# Editing a minibinder against a LytR C-terminal domain-containing protein

Target, from a Gemmatimonadales bacterium: MALLARRSPEPPRSATPAIPEPGRRITVEVLNGTPRPGAARAGTRLLRRRGIDVVFYGNADSAVSATEIIVRRGETARGREVRAALGVGRIVLATDTLRRVDVSVVLGPDFTPAGEFYP

Starting minibinder, 67 residues: MLEDGIYYATLEYNGKTYDVEVEIEDDDVVDVILDDGPYRVYRPQKDDDTVFSFFDIYGEPYKIIID

Co-folded model of the target and the binder:
Amino acid sequence: MALLARRSPEPPRSATPAIPEPGRRITVEVLNGTPRPGAARAGTRLLRRRGIDVVFYGNADSAVSATEIIVRRGETARGREVRAALGVGRIVLATDTLRRVDVSVVLGPDFTPAGEFYP
Amino acid sequence: MLEDGIYYATLEYNGKTYDVEVEIEDDDVVDVILDDGPYRVYRPQKDDDTVFSFFDIYGEPYKIIID
């Protein structure tokens, strides 16, 4: 949505009540790099339940062989926090200031949704 | 009370309207679905049976009207 692509207003808004502080958390996008539909939604629900601010989820541009946790902005410690919450993935530094998130998670076949089990 | 699922809706922002889809879970809006996928909404509030307000990640206010 083009409206969400705008930067935060530079000056504080006067008379604004308690505004959420979205920049206080590591912001994440979750992308499905597997052939399995629904993996990104499952990963998003898992991460949100564990306190990670997943802003967007969708499909990756291409499949991956294993889950990647790509640090786009800031310290690699952000990747470690996300990896701890997800339980899988290798941390990669690939800075890209055009993205609106701190970390991109590209889910690979090694991701198995917790609590959802097919015998 | 709305069943969990995806609904067509009208999004209002800055006096403009947009045709979107939204995901409802537990009688709240959880994501707004745009051309590239779902985006999280923040602090959603049910204002009426089919009307919700919420904020984006930057704190900008939005209104959703379920079609």

The site on this LytR C-terminal domain-containing protein includes a strand carrying Phe56 and Tyr57, the preceding loop with Asp53 and Val55, and the helical residues Arg41, Arg45 and Arg48. In the starting design, the binder's fourth strand makes backbone hydrogen bonds to target Val55 and Tyr57, while binder Glu23, Glu25 and Asp31 pair with the arginines. Other binder residues meet the target's N-terminal segment. All structures and binding effects here are computed rather than measured, and may be mistaken.

## 1. R40W

The R40W mutant is predicted to bind far less avidly than the parent sequence, meaning the best design so far. Binder Arg40, on strand 4, forms a salt bridge with target Asp53 and a backbone hydrogen bond with Val55, despite lying against the like-charged Arg48. With tryptophan, no reliable complex emerges. Lost charge and added bulk are both plausible causes.

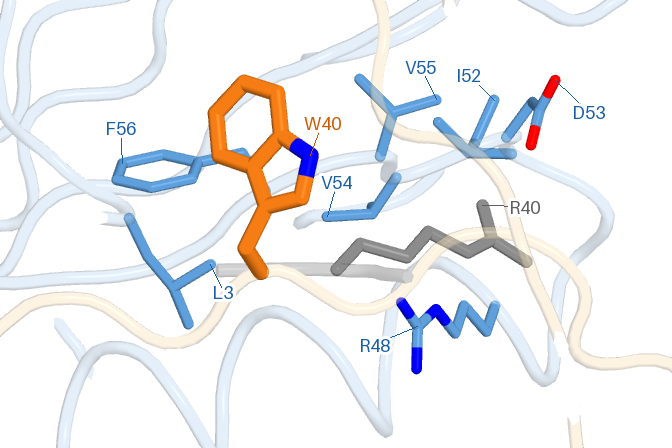
R40W near target Arg48, Asp53 and Val55, with the old side chain gray, the new one orange and target residues blue. Dashes in these pictures mark polar contacts in a single prediction; the discussion ignores those that don't recur across predictions.

## 2. R40P and Y42R

In the prediction, R40P with Y42R appears to compromise binding severely. Binder Tyr42, in a loop, hydrogen-bonds to target Asp53 in the parent sequence, so two partners of that aspartate change at once. Proline also lacks a backbone NH and suits strands poorly. The mutant cannot be placed with confidence, even with a new arginine nearby.

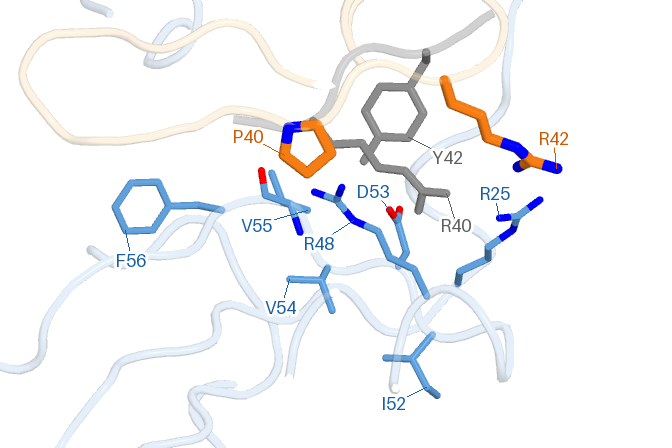
R40P and Y42R, laid onto the parent's pose, near target Arg48, Asp53 and Val55.

## 3. E25D and R40Y

For predicted binding, E25D with R40Y is very harmful. One edit shortens the strand 2 acid that pairs with target Arg45, and the other removes the positive charge facing target Asp53. There is no trustworthy pose from which to read new contacts.

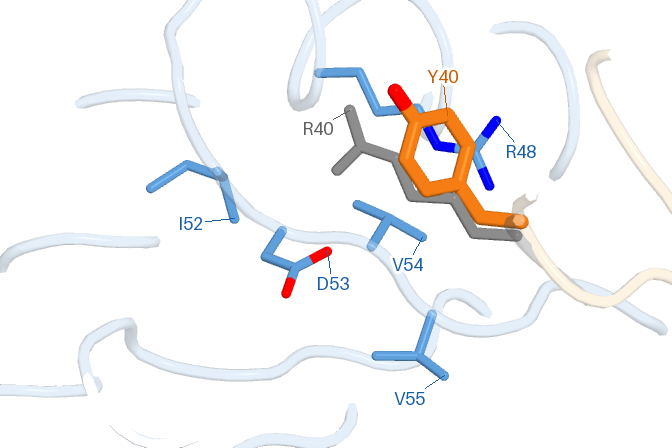
R40Y, laid onto the parent's pose, beside target Arg48, Asp53 and Val55.

## 4. Y13F and Y58L

The computed verdict on Y13F with Y58L is destabilizing for binding. Binder Tyr13, on strand 1, only grazes target Leu3, whereas the binder's loop residue Tyr58 rests on target Ser8 and hydrogen-bonds to Arg100. A leucine side chain cannot make that bond, which may matter, but the mutant's placement is uncertain and neither edit is isolated.

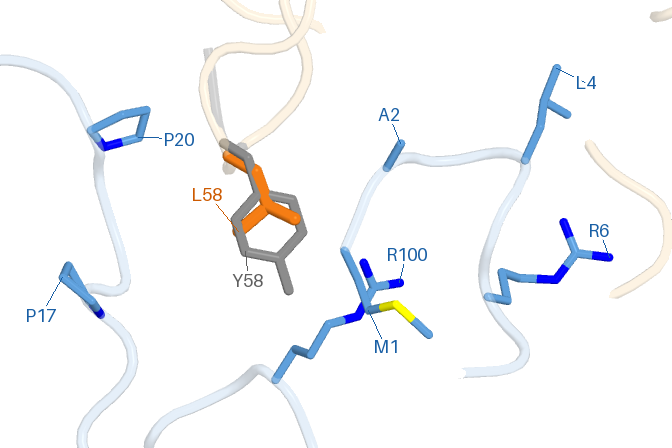
Y58L with target Leu4, Arg6, Pro17 and Arg100.

## 5. R40E

R40E on the binder sends predicted binding sharply down, again without a dependable pose. Glutamate might seem a good neighbor for target Arg48, but it would also face Asp53. Aromatic, proline and acidic replacements all fare badly, suggesting that the bridge to Asp53 outweighs any repulsion between the arginines.

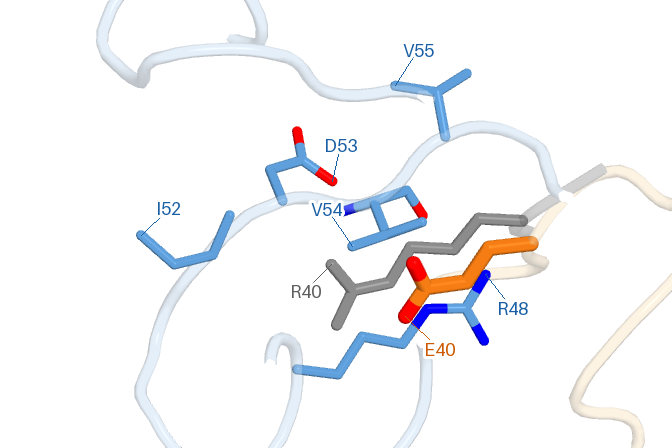
R40E, laid onto the parent's pose, near target Arg48 and Asp53.

## 6. V30Y, P38A and Y39W

The V30Y, P38A and Y39W mutant is predicted to bind more avidly than the parent sequence, and replaces it. On strand 4, Ala38 keeps proline's backbone hydrogen bond and packing with target Tyr57, and may fit a strand more comfortably. Binder Trp39 still meets target Phe56, trading Leu4 for Leu3 and Arg6. Binder Tyr30, on strand 3, makes no lasting contact.

The pose shifts, bringing binder Leu11 onto target Leu4 and taking binder Leu34 off target Met1. No single edit can take the credit.

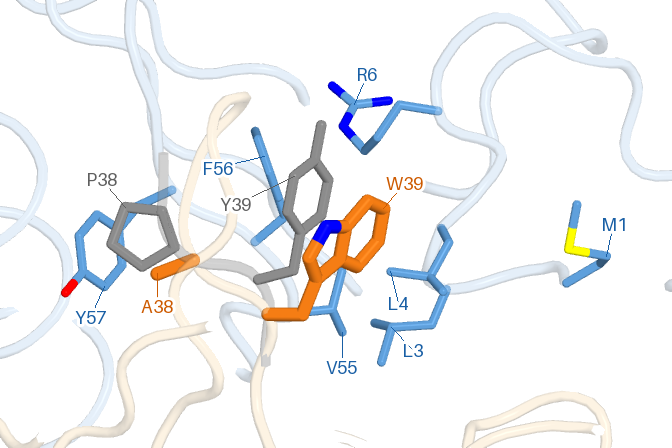
Y39W and P38A with target Leu3, Arg6, Phe56 and Tyr57.

## 7. E23D

By the model's account, E23D appears to boost binding, and it is carried forward. This strand 2 position bridges to target Arg41 and Arg45 both before and after, so the contacts do not explain the gain. Possibly the shorter aspartate gives up less freedom when held between the arginines.

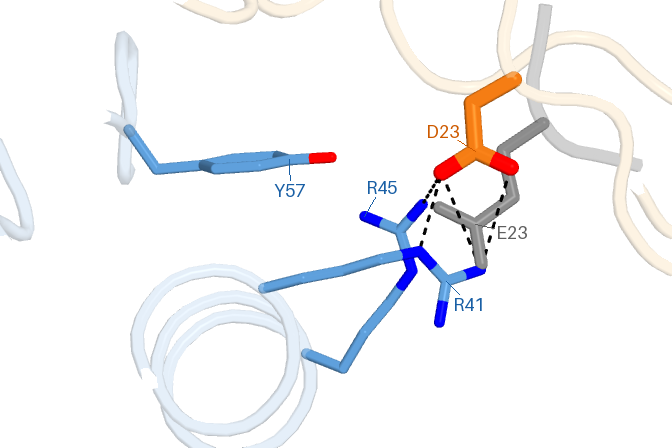
E23D with target Arg41, Arg45 and Tyr57.

## 8. L11M, E25D, W39F and F55M

For modelled binding, L11M, E25D, W39F and F55M together are harmful. Binder Met11 and Phe39 settle against target Leu3, and Phe39 retains target Phe56. Binder Asp25 still bridges to target Arg45, while position 55, on strand 6, moves from target Ala18 to Ile19. Binder Tyr13 and Tyr18 even gain target Met1. Nothing here clearly explains the decline, and added contacts evidently do not guarantee improvement.

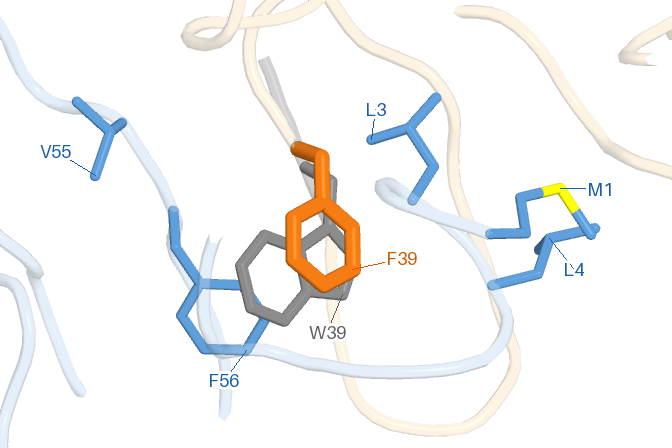
W39F beside target Leu3 and Phe56.

## 9. Y30V and W39Y

For Y30V with W39Y, the predicted verdict is stabilizing for binding, and both are kept. Binder Val30 only brushes target Arg45 and Arg48, as the tyrosine does, and binder Tyr39 holds target Phe56 while adding Leu3. Both edits are reversions, leaving the parent sequence with only P38A and E23D. A successful group of edits can therefore include dispensable members.

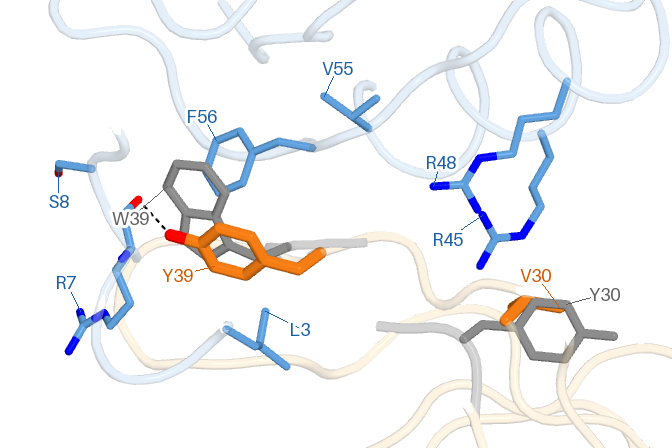
W39Y and Y30V with target Leu3, Arg45, Arg48 and Phe56.

## 10. D23E, D56E and E60V

With D23E, D56E and E60V on the binder, predicted binding is down against the parent sequence. The binder docks differently, and its Glu23 bridges to target Arg41 but not Arg45. Binder positions 56 and 60, on strands 6 and 7, lose faint contacts with the target's N-terminus. The result agrees with the earlier preference for Asp23, without isolating it.

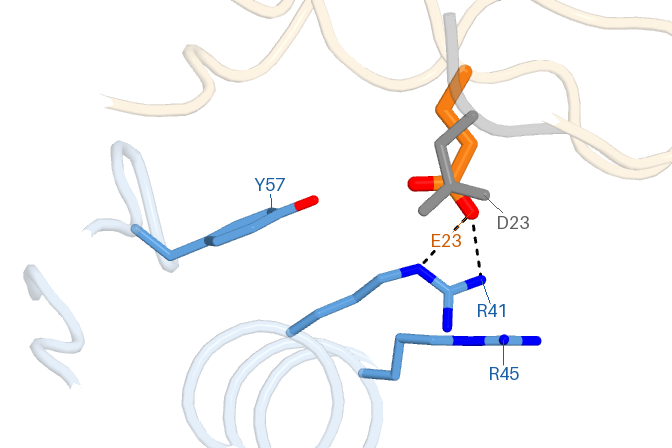
D23E near target Arg41, Arg45 and Tyr57.

## 11. D23E and V30D

The D23E and V30D mutant is expected to bind much less avidly than the parent sequence. Binder Glu23 keeps target Arg41 and hydrogen-bonds to target Tyr57, but both it and binder Asp31 lose their bridges to Arg45. The new Asp30 hardly reaches target Arg48. Placement of the acids seems to matter more than total negative charge.

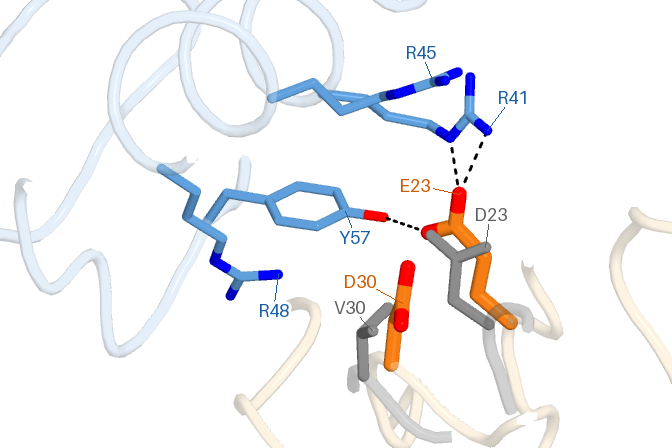
D23E and V30D with target Arg41, Arg45, Arg48 and Tyr57.

## 12. L34Y, D36W, I57Y and I64A

In the calculation, the combination of L34Y, D36W, I57Y and I64A appears to boost binding, and all four enter the parent sequence. In a shifted pose, binder Tyr34 on strand 3 reaches target Pro12, where leucine has no steady partner. In the binder's loops, Trp36 replaces a scarcely engaged aspartate and lies against target Pro11 and Phe56, while Tyr57 keeps target Val55 and adds Thr27. Binder position 64 stays out of contact.

Aromatic rings stack well on prolines, which plausibly contributes to the group's gain.

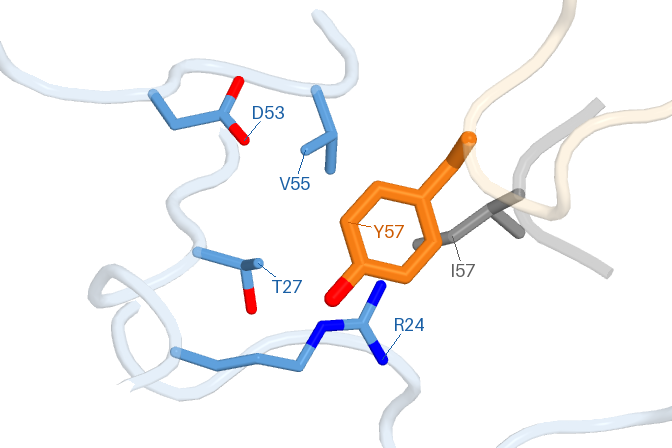
I57Y with target Arg24, Thr27, Asp53 and Val55.

## 13. V30M and Y62K

V30M with Y62K is expected to harm binding. Binder Met30, like valine, only skims target Arg48. On strand 7, Tyr62 rests on target Pro12, whereas lysine finds no stable partner. Losing that ring is the likelier cause, even though binder Tyr34 and Trp36 pick up target Pro9 and Pro12, respectively.

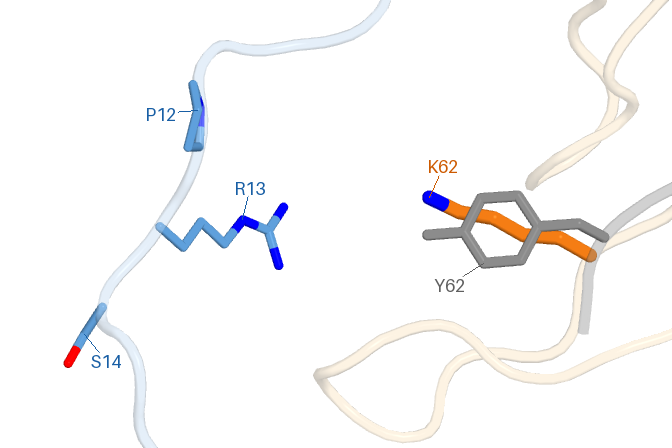
Y62K near target Pro12, Arg13 and Ser14.

## 14. Y13L, D56P and Y58M

The modelled verdict on Y13L, D56P and Y58M is strongly destabilizing for binding. Binder position 13 slips from target Pro12 to Ala15. Target Ser14 loses its hydrogen bond with binder Asp56 and its packing with Tyr58, as the proline meets target Pro17 and the methionine grazes Ala18. Binder Tyr18 and Tyr34 find new contacts in the shifted pose, but binder Tyr57 leaves target Thr27 and Val55. The original residues may help hold the target's loop in register.

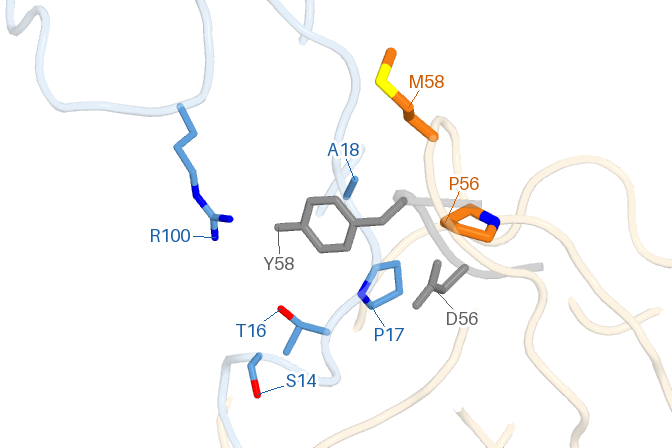
Y58M and D56P with target Ser14, Pro17 and Ala18.

## 15. D23E, A38F and Y57W

D23E, A38F and Y57W take predicted binding far below that of the parent sequence. Locally, little changes: binder Glu23 keeps target Arg41, binder Phe38 keeps target Tyr57, and binder Trp57 retains target Val55 but loses Thr27. The pose moves, however, pulling binder Trp36 off target Pro11 and Phe56, and binder Tyr58 off target Ser14. The larger side chains may displace contacts elsewhere.

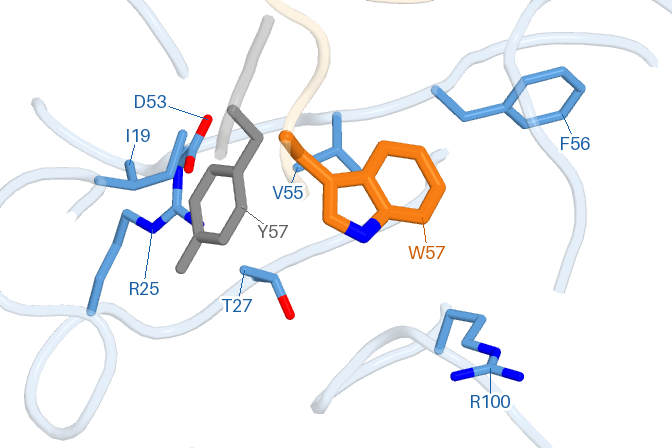
Y57W with target Thr27, Asp53 and Val55.

## 16. Y34A, A38V, V41A and Y57N

The Y34A, A38V, V41A and Y57N mutant is predicted to bind less avidly than the parent sequence. Binder Ala34 no longer reaches target Pro12, and binder Asn57 exchanges target Thr27 for a hydrogen bond to Arg25, keeping Val55. Binder Val38 preserves alanine's contacts, and loop position 41 remains unengaged. As the pose shifts, binder Tyr62 gains target Leu3, but binder Trp36 and Tyr58 lose their packing. Reduced aromatic contact is a reasonable explanation.

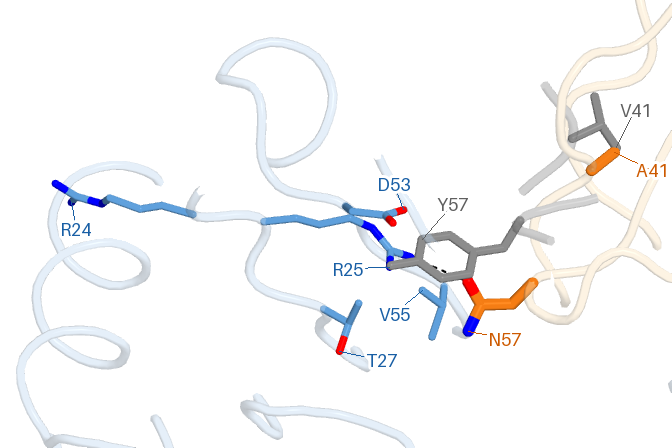
Y57N and V41A with target Arg25, Thr27 and Val55.

## 17. W36D and E60K

According to the prediction, W36D with E60K appears to compromise binding. Binder Asp36 touches target Phe56 but not Pro11, and binder position 60 has no steady contact either way. The binder shifts, parting its Tyr57 from target Val55 and its Tyr58 from target Ser14. Trp36 may thus help steady the wider interface, though the charge reversal could also contribute.

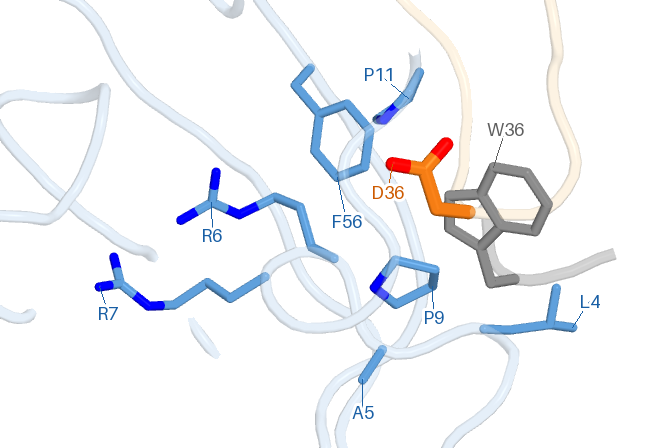
W36D with target Pro9, Pro11 and Phe56.

## 18. L11G, Y13H, Y18I and E60Q

For computed binding, the set L11G, Y13H, Y18I and E60Q is harmful. In the parent sequence, Tyr13 and Tyr18, on strands 1 and 2, press against target Pro12, with Leu11 at the fringe. None of the four new residues holds a target contact. The shifted pose also breaks packing on target Pro11 and Thr27, and the hydrogen bond from binder Tyr42 to target Asp53. Lost tyrosine packing probably matters, and glycine may loosen the sheet.

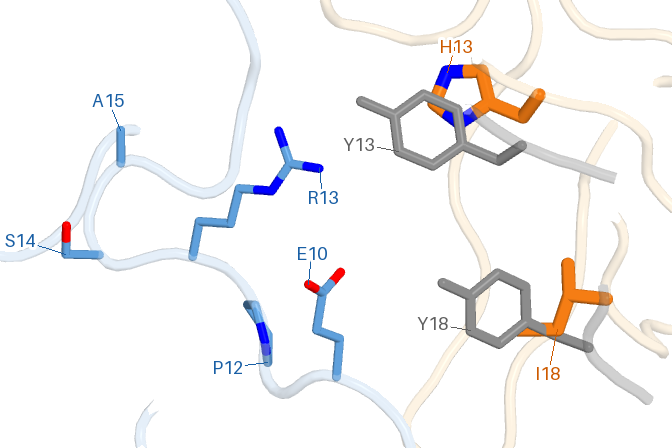
Y18I and Y13H with target Glu10, Pro12 and Ser14.

## 19. Y13Q, D31I, Y39F and R40Y

For Y13Q, D31I, Y39F and R40Y, the predicted verdict is strongly destabilizing for binding. Binder Tyr40 keeps the backbone bond to target Val55 and lies against target Thr44, Arg48 and Tyr57, but the Asp53 salt bridge is gone. Binder Ile31 likewise forfeits the bridge to target Arg48. Binder Gln13 leaves target Pro12, and binder Phe39 only brushes target Phe56. In the shifted pose, binder Tyr58 trades target Ser14 for the backbone of Arg100. The causes cannot be separated, but the outcome matches every other replacement of Arg40.

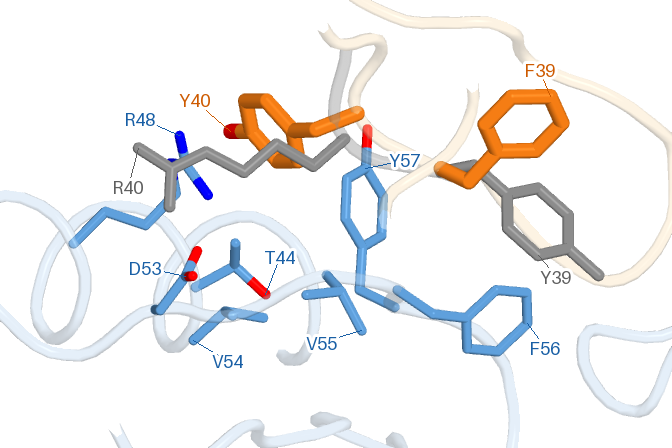
R40Y and Y39F with target Arg48, Asp53, Val55 and Phe56.

## What the target wants

The best design is mutant 12: MLEDGIYYATLEYNGKTYDVEVDIEDDDVVDVIYDWGAYRVYRPQKDDDTVFSFFDYYGEPYKAIID

It carries E23D, L34Y, D36W, P38A, I57Y and I64A. Its interface is modelled with confidence, and it is predicted to bind far better than the starting design.

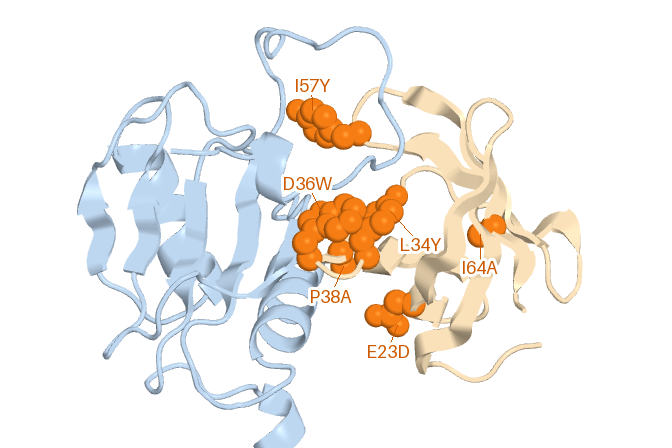
The whole final complex, with the target pale blue, the binder pale orange and side chains that differ from the start as orange spheres.

The predictions favor a binder strand whose backbone pairs with target Val55 and Tyr57, carrying a small Ala38, a Tyr39 against target Phe56 and, above all, Arg40. That arginine and binder Tyr42 both engage target Asp53. Alongside, binder Asp23, Glu25 and Asp31 meet target Arg41, Arg45 and Arg48, respectively, with the shorter acid preferred at position 23.

They also favor aromatic rings around the target's proline-rich loop: binder Tyr13, Tyr18, Tyr34 and Tyr62 on target Pro12, and binder Trp36 spanning target Pro11 and Phe56. Binder Tyr57 covers target Thr27 and Val55, while binder Asp56 and Tyr58 hold target Ser14. These preferences rest on grouped edits and are individually less certain.

The clearest thing to avoid is replacing binder Arg40. The predictions also discourage glutamate at binder position 23 and, more tentatively, an extra acid at 30, added bulk at 38, and removal of the rings that cover the target's prolines.